# Mutating a minibinder against diaminopimelate epimerase

The starting design is a 74-residue minibinder, and modelling cannot say with confidence how it sits on its target, diaminopimelate epimerase from an unclassified Chloroflexota bacterium. All structures and binding effects described here are computed, not measured.

Target sequence (possibly a single domain): MKFTKMHGCGNDFVIVDGPADVTAARARDLCDRRRGIGADGVLVIGEARGRCWRVTIHNADGSMGESCGNGARCVARYLLDRHGGEELELSFAGGDVVARRNGTGIAIAFAPPRSPEPIAVDGVRGYRVSFGNPHVVLFVPDPANADLTALAVAARAALGDANVEVARVVAPDLILLRVDERGVGETLACGTGALGAVVAALSLGEVNAREVRVRLPGGTLLVRPGPDRYELVGPAEYVFRGELAS

Starting binder sequence: MELSEEELAKILRSVARLLRNERIKYVELEVLNYDEVIELLKKAGISPEDVDDPDFKVYRENGKVWIRELEEEE

Predicted structure:
Amino acid sequence: MKFTKMHGCGNDFVIVDGPADVTAARARDLCDRRRGIGADGVLVIGEARGRCWRVTIHNADGSMGESCGNGARCVARYLLDRHGGEELELSFAGGDVVARRNGTGIAIAFAPPRSPEPIAVDGVRGYRVSFGNPHVVLFVPDPANADLTALAVAARAALGDANVEVARVVAPDLILLRVDERGVGETLACGTGALGAVVAALSLGEVNAREVRVRLPGGTLLVRPGPDRYELVGPAEYVFRGELAS
Amino acid sequence: MELSEEELAKILRSVARLLRNERIKYVELEVLNYDEVIELLKKAGISPEDVDDPDFKVYRENGKVWIRELEEEE
């Protein structure tokens, strides 16, 4: 079985063309960093209908995933490089995405969110925002040194289960961000977290650029706000490819 | 898009392990050309010919970098 290893902002995946027999045990084995290839997940590219490919996500623990923004960019680049064109659709269990080439990165389109709700958690000001999933964006003086775990616990106790971000606007086109993902903990990058941070910063009147850089521990994502859609642009990078022995 | 010495060394050790344990047949590196790989190997102190268990070689084919298990000539 041929495979391709890619990552988006340090979130790495084993990509295989289907049909492929990827059980929960097989996914755990492939993702094992000591005995397998090593990855956060396995992405199986399934049936295509025109320019829309079905994609199955297997998490490193062998469970099935619904969607993943970093994985979506990786598969989109993989398919665009292989099949040509500038745009395609991916069909995940968690929903469909439209992806397009944007330089060496990939742009994913999102519907504009509803108006964000101003909130506070333990005296820390922020916003609730949704891009299909709930986010609590908290503005802090120093995201790098904030106790994100403690703020995430407090935010969830006060506002319900959500992804929790700590953010700082450092320029009209630049936000520093860290994300604690619902059910996961802190991650290197989160696409909908970056979108939420930009929406919140727009509501503060602190960003005013056509393109806002969102700097996370795993890399930089670009957000393009718009009246009809938001675009999220991020890297999708090849590591290596090969063939499994069996 | 630059791959650091540390990242390359990590990749090469992982690939060598997978080849030694017969988990994979070969790897093609997607991000570097042959000269870059050789220079990074030297900086990381890794030589395909000088490993304790020389299970693989790094070579160029069709403008790409390949890592394969050492095999008998065909």

Every mutation is in the binder, and each trial is built on and compared with the best design so far.

## Trial 1

Q: Would E69P likely compromise the binder's hold on the target?

A: Unlikely; the predicted hold stays about the same. Proline replaces glutamate in the binder's third strand and makes no lasting contact with the target. The starting design stays.

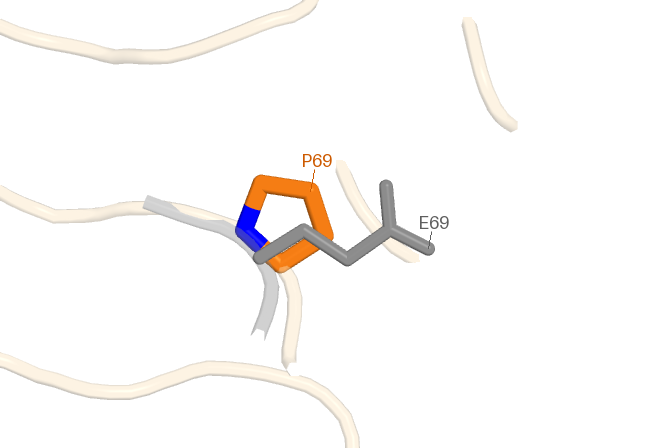
E69P, with no target residue near enough to draw; close-ups show the old side chain gray, the new one orange and target residues blue. Throughout, dashed lines are the polar contacts of just the one model drawn; the description keeps to bonds found in a majority of the models.

## Trial 2

Q: Should I worry that E28A might wreck binding?

A: Yes, binding is predicted to worsen. Alanine removes a negative charge from the binder's first strand. Neither version settles on the target, so no contact explains the loss.

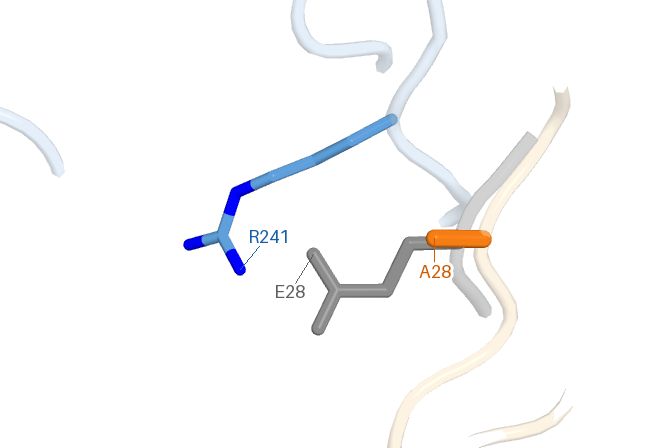
E28A with target Arg241.

## Trial 3

Q: Does E30D leave binding intact?

A: Yes, predicted binding is essentially untouched. This binder loop residue gets shorter but stays acidic, and the placement remains uncertain. The mutation is not kept.

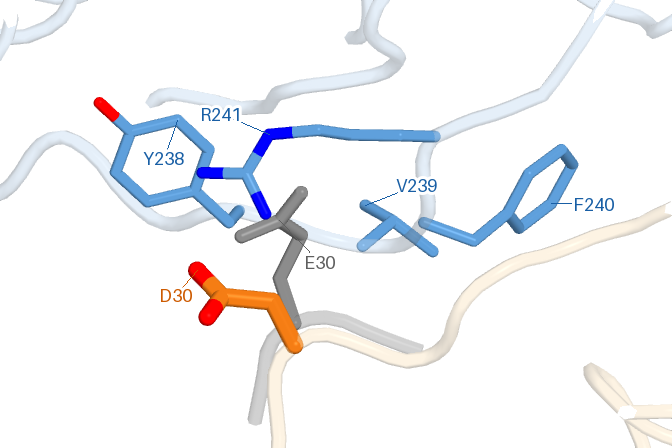
E30D with target Tyr238 to Arg241.

## Trial 4

Q: Does L18I leave binding unchanged?

A: No, predicted binding goes down. Isoleucine branches next to the backbone and generally suits helices less than leucine, which may matter in the binder's first helix. There are no reliable contacts to compare.

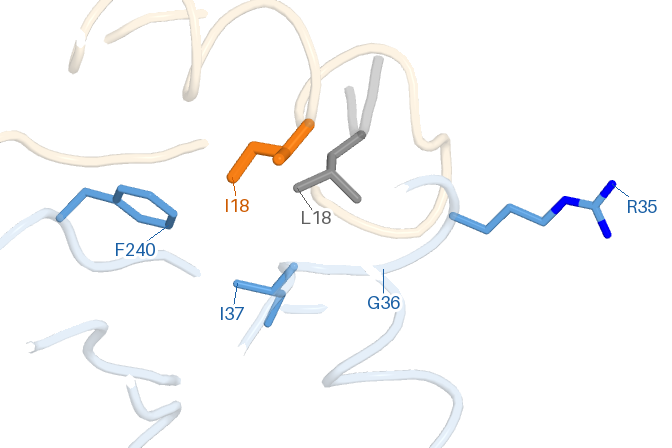
L18I with target Arg35, Gly36, Ile37 and Phe240.

## Trial 5

Q: Is I24M likely to loosen the binder's hold?

A: Yes, the modelled hold weakens. A flexible methionine replaces a branched isoleucine in a binder loop. With both versions poorly placed, the cause is unclear.

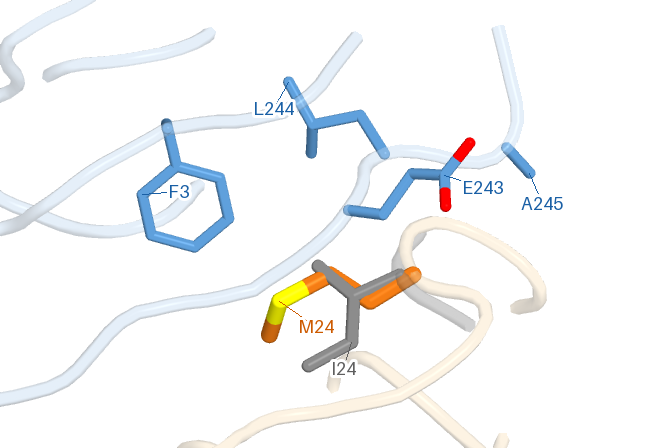
I24M with target Phe3, Glu243, Leu244 and Ala245.

## Trial 6

Q: Is there reason to worry about E28M?

A: Yes, binding is expected to suffer, again with no dependable pose. Both small alanine and long methionine fall short of binder Glu28, hinting that its charge matters.

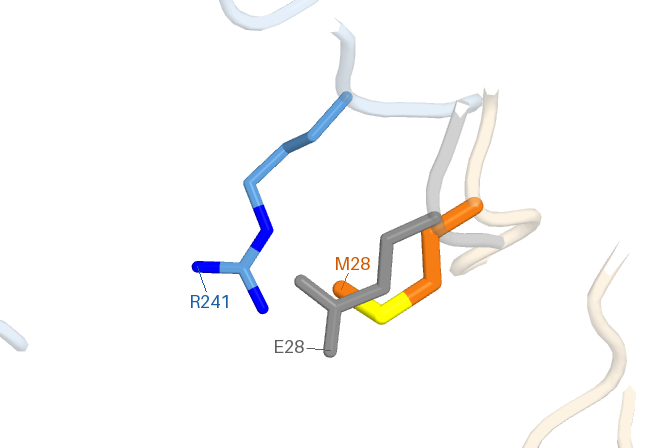
E28M with target Arg241.

## Trial 7

Q: Does binding survive K25Y+E30L+I46L+E69P?

A: Yes, and it is predicted to improve, making this the best design so far. The binder now takes up a definite position along a target strand.

Binder Tyr25 pairs backbones with target Glu243, lies against target residues 243 to 245 and hydrogen-bonds to the backbone of Ala245. Binder Leu30 pairs backbones with target Val239 and rests against Tyr238 through Arg241, a largely hydrophobic stretch that plausibly suits leucine better than an acid.

Binder Leu46 and Pro69 make no consistent contact. That points toward positions 25 and 30, but the four mutations arrive together and none can take the credit alone.

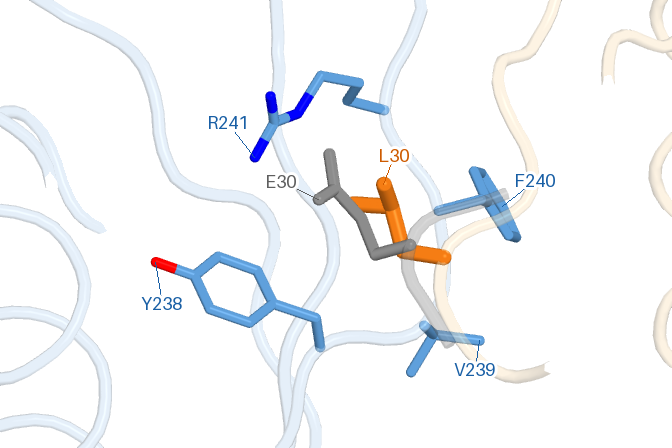
E30L with target Tyr238 to Arg241.

## Trial 8

Q: Does binding stay the same with R23N?

A: No, predicted binding falls sharply and the defined pose is lost. From its loop, binder Arg23 forms a salt bridge with target Asp29, hydrogen-bonds to the backbone of target Arg35 and pairs backbones with target Ala245. Asparagine is neutral and probably too short to replace those side-chain links.

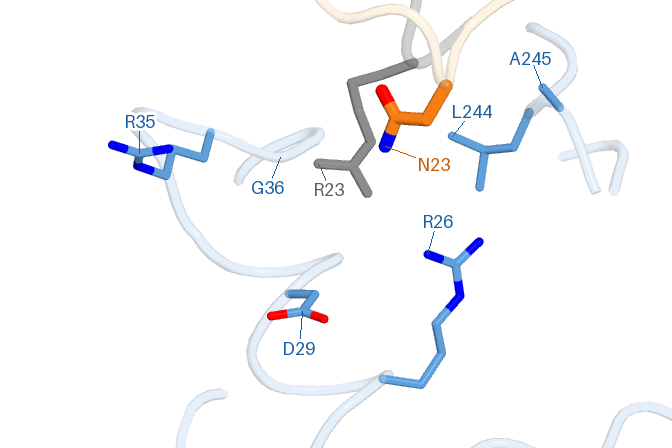
R23N with target Arg26, Asp29, Arg35 and Ala245.

## Trial 9

Q: Would I11V+S14K+I24Y+L30P compromise the hold?

A: Yes, severely in the prediction, and the binder no longer has a clear position. Beforehand, binder Ile11 rests on target Val239 and Phe240, Ser14 grazes target Ile37, and Ile24 nestles against target Phe3 and Leu244.

Proline lacks an amide hydrogen, so it could disrupt the backbone pairing of binder Leu30 with target Val239. Tyrosine or lysine might also crowd the interface. This trial cannot separate those causes.

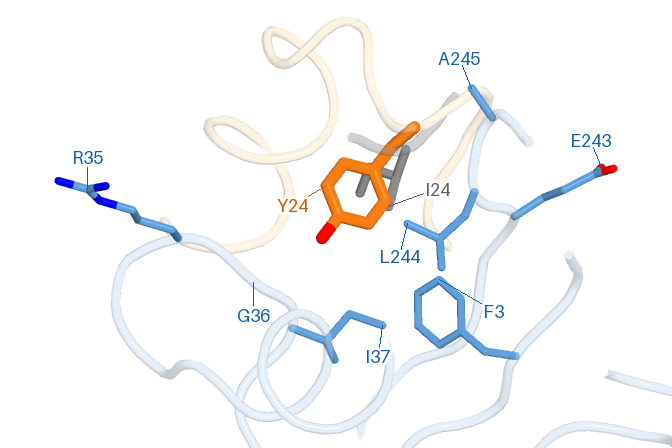
I24Y with target Phe3, Ile37 and Leu244.

## Trial 10

Q: I'm worried that I11M+R23H+V27E+E28D might wreck binding. Should I be?

A: Yes, binding is predicted to be far worse, with no settled pose. Histidine lacks the reach and dependable charge of binder Arg23, and Glu27 puts an acid where valine touches target Phe240. The other mutations alter binder Ile11, also on Phe240, and Glu28, which lies against target Arg241. Any of them could contribute.

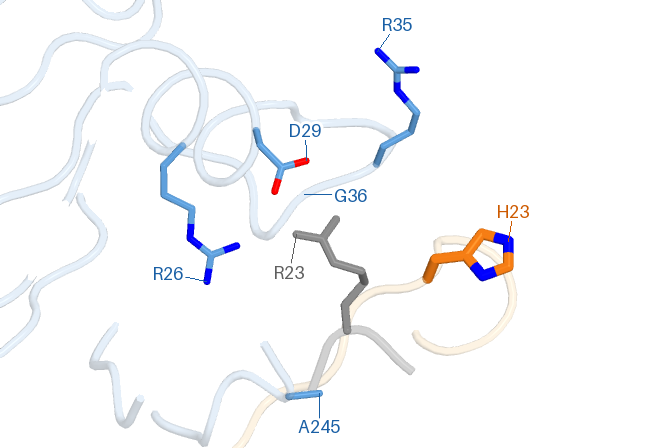
R23H overlaid on the earlier pose, with target Arg26, Asp29 and Arg35.

## Trial 11

Q: Does L18I leave binding intact on this newer design?

A: No, it greatly impairs predicted binding, and the placement becomes uncertain. Binder Leu18 fits against target Gly36 and Ile37. Isoleucine has the same size but a different shape, so it may fit that loop poorly or strain the binder's helix. Either would be consistent with trial 4.

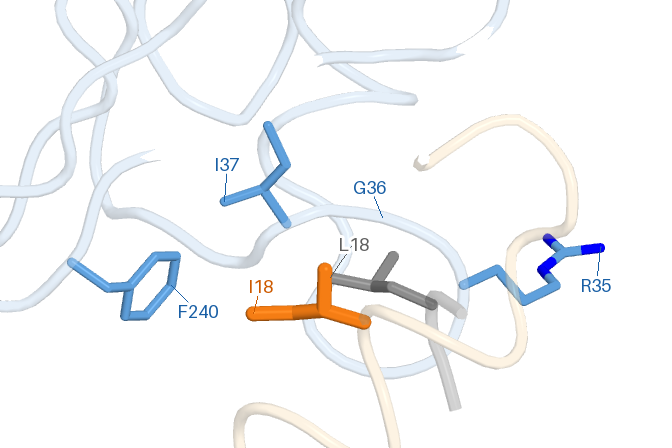
L18I with target Arg35, Gly36, Ile37 and Phe240.

## Trial 12

Q: Does R17Q+R23E+V27R+L29Q leave binding unchanged?

A: No, computed binding drops steeply and no reliable pose remains. Binder Arg17 had hydrogen-bonded to the backbone of target Arg33, Arg34 and Gly36, which the shorter glutamine may not reach. Binder Glu23 reverses the charge that paired with target Asp29. Binder Arg27 and Gln29 put polar groups by target Phe240. The blame cannot be assigned to any one.

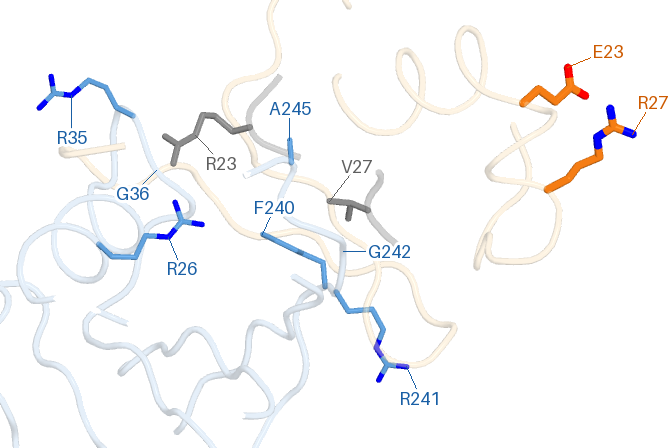
R23E+V27R overlaid on the earlier pose, with target Arg26, Arg35 and Phe240.

## Trial 13

Q: Would S14N likely compromise the binder's grip?

A: Unlikely; the grip is predicted to tighten, and this becomes the best design so far. Ser14, in the binder's first helix, only brushes target Ile37, whereas asparagine hydrogen-bonds to that residue's backbone. The longer side chain seems to bring a polar group within reach.

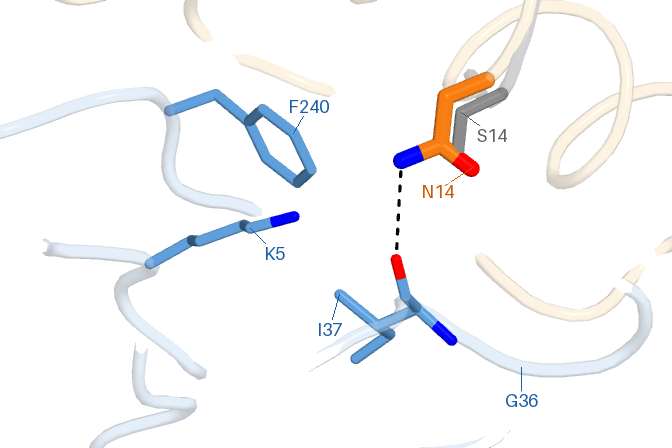
S14N with target Lys5, Gly36, Ile37 and Phe240.

## Trial 14

Q: Should E28V worry me?

A: Yes, predicted binding is much worse and the binder loses its defined position. Binder Glu28 pairs backbones with target Arg241 and lies against it. Valine suits strands and could in principle keep that pairing, so the side chain is the likelier issue. Alanine, methionine and valine all remove an acid beside a positive residue, although no salt bridge is seen here.

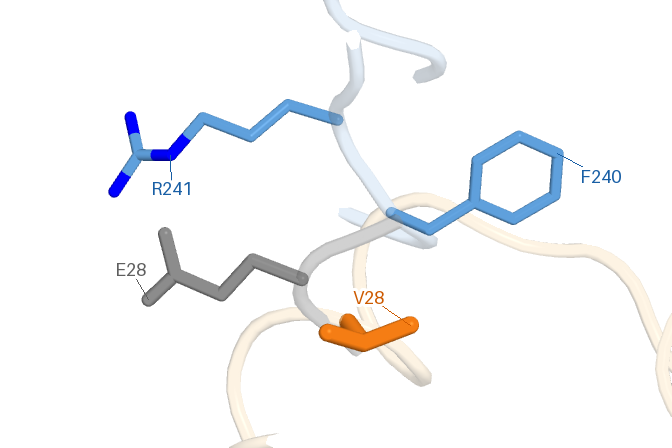
E28V overlaid on the earlier pose, with target Phe240 and Arg241.

## Trial 15

Q: Does Y25N leave binding intact?

A: No, it impairs modelled binding. Binder Asn25 keeps the backbone pairing with target Glu243 and adds a hydrogen bond to it, but of the ring's packing on Glu243, Leu244 and Ala245, only the last survives.

Binder Tyr26 trades its side-chain bond to Glu243 for a backbone one, and binder Arg17 loses its bond to target Arg33. The ring's broad coverage appears to be worth more than the new polar contact.

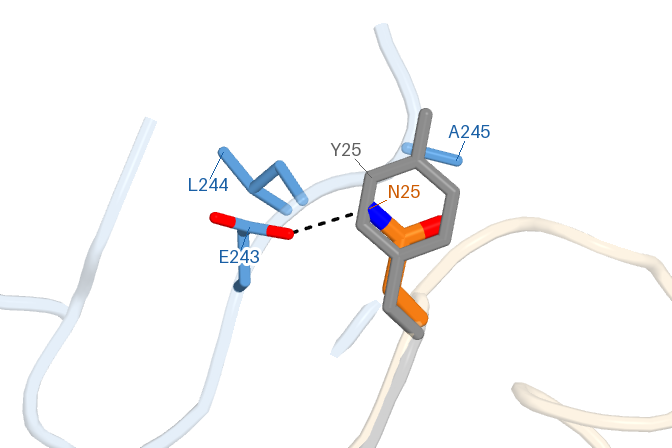
Y25N with target Glu243, Leu244 and Ala245.

## Trial 16

Q: Is binding unchanged by L29I?

A: No, predicted binding rises greatly, giving a new best design so far. Both side chains only skim target Val239 and Phe240. Elsewhere, binder Leu3 gains contact with target His7, while binder Arg17 loses its bond to target Gly36.

These contacts do not explain so large a gain. Isoleucine favors strands, so it may steady the binder strand that meets the target.

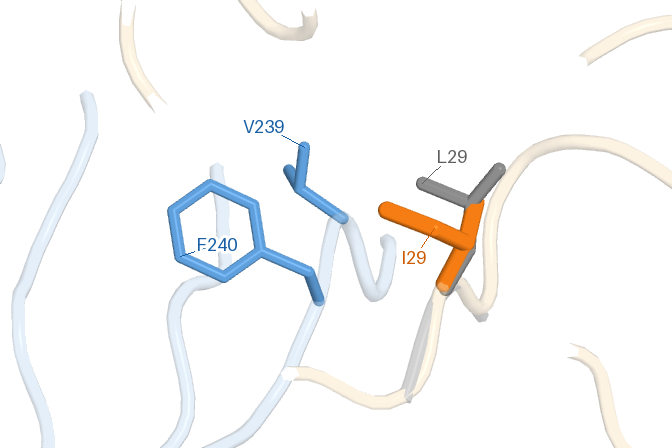
L29I with target Val239 and Phe240.

## Trial 17

Q: Would R23I likely compromise the hold on the target?

A: Yes, the predicted hold is far weaker. Binder Ile23 keeps the backbone pairing with target Ala245 but loses the salt bridge to target Asp29 and the bond to target Arg35. It also removes a positive charge near target Arg26, which apparently does not compensate. The mutation is dropped.

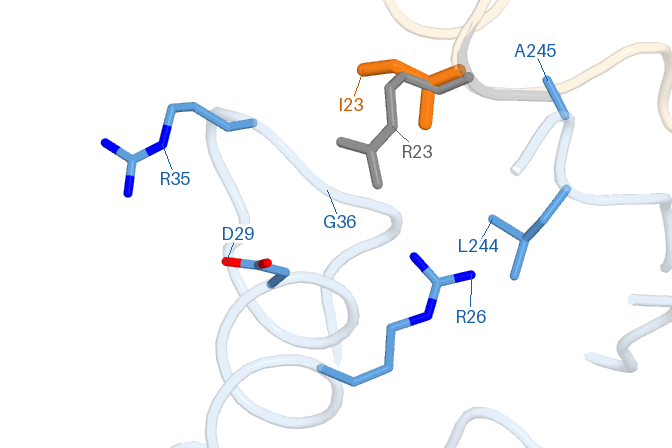
R23I with target Arg26, Asp29, Arg35 and Ala245.

## The final design

The best overall is the design from trial 16, carrying S14N+K25Y+L29I+E30L+I46L+E69P. It is predicted to bind far better than the start, with a confidently modelled interface.

Final binder sequence: MELSEEELAKILRNVARLLRNERIYYVEILVLNYDEVIELLKKAGLSPEDVDDPDFKVYRENGKVWIRPLEEEE

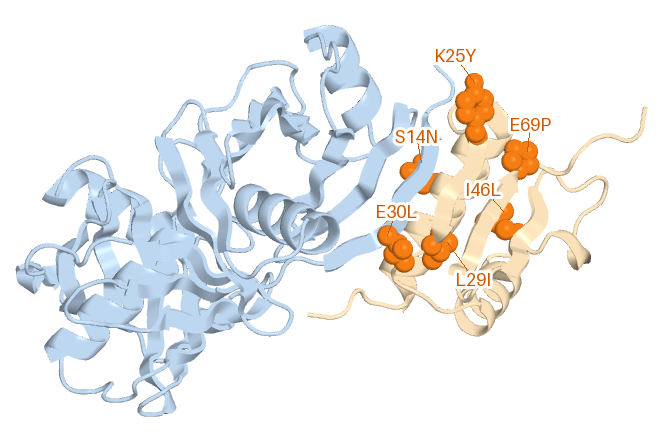
The final complex, with the target pale blue, the binder pale orange and side chains that differ from the start as orange spheres.

## What this target wants

The predictions favor a binder that runs along target residues 239 to 245, pairing backbones through binder positions 23, 25, 28, 30 and 31. On that stretch they prefer a broad ring at 25, glutamate at 28 beside target Arg241, and isoleucine at 29.

Hydrophobic side chains fill out the modelled interface: binder Ile11, Val15, Val27 and Leu30 gather around target Phe240, and binder Ile24 meets target Phe3 and Leu244. At the target loop containing Arg35 to Ile37, the predictions favor binder Asn14, Leu18 and Arg23, with the arginine also reaching target Asp29.

They disfavor replacing binder Arg23, removing the acid at 28, shrinking Tyr25 to asparagine and putting isoleucine at 18. Charges at 27 and proline at 30 also look risky, though they are tried only in combinations.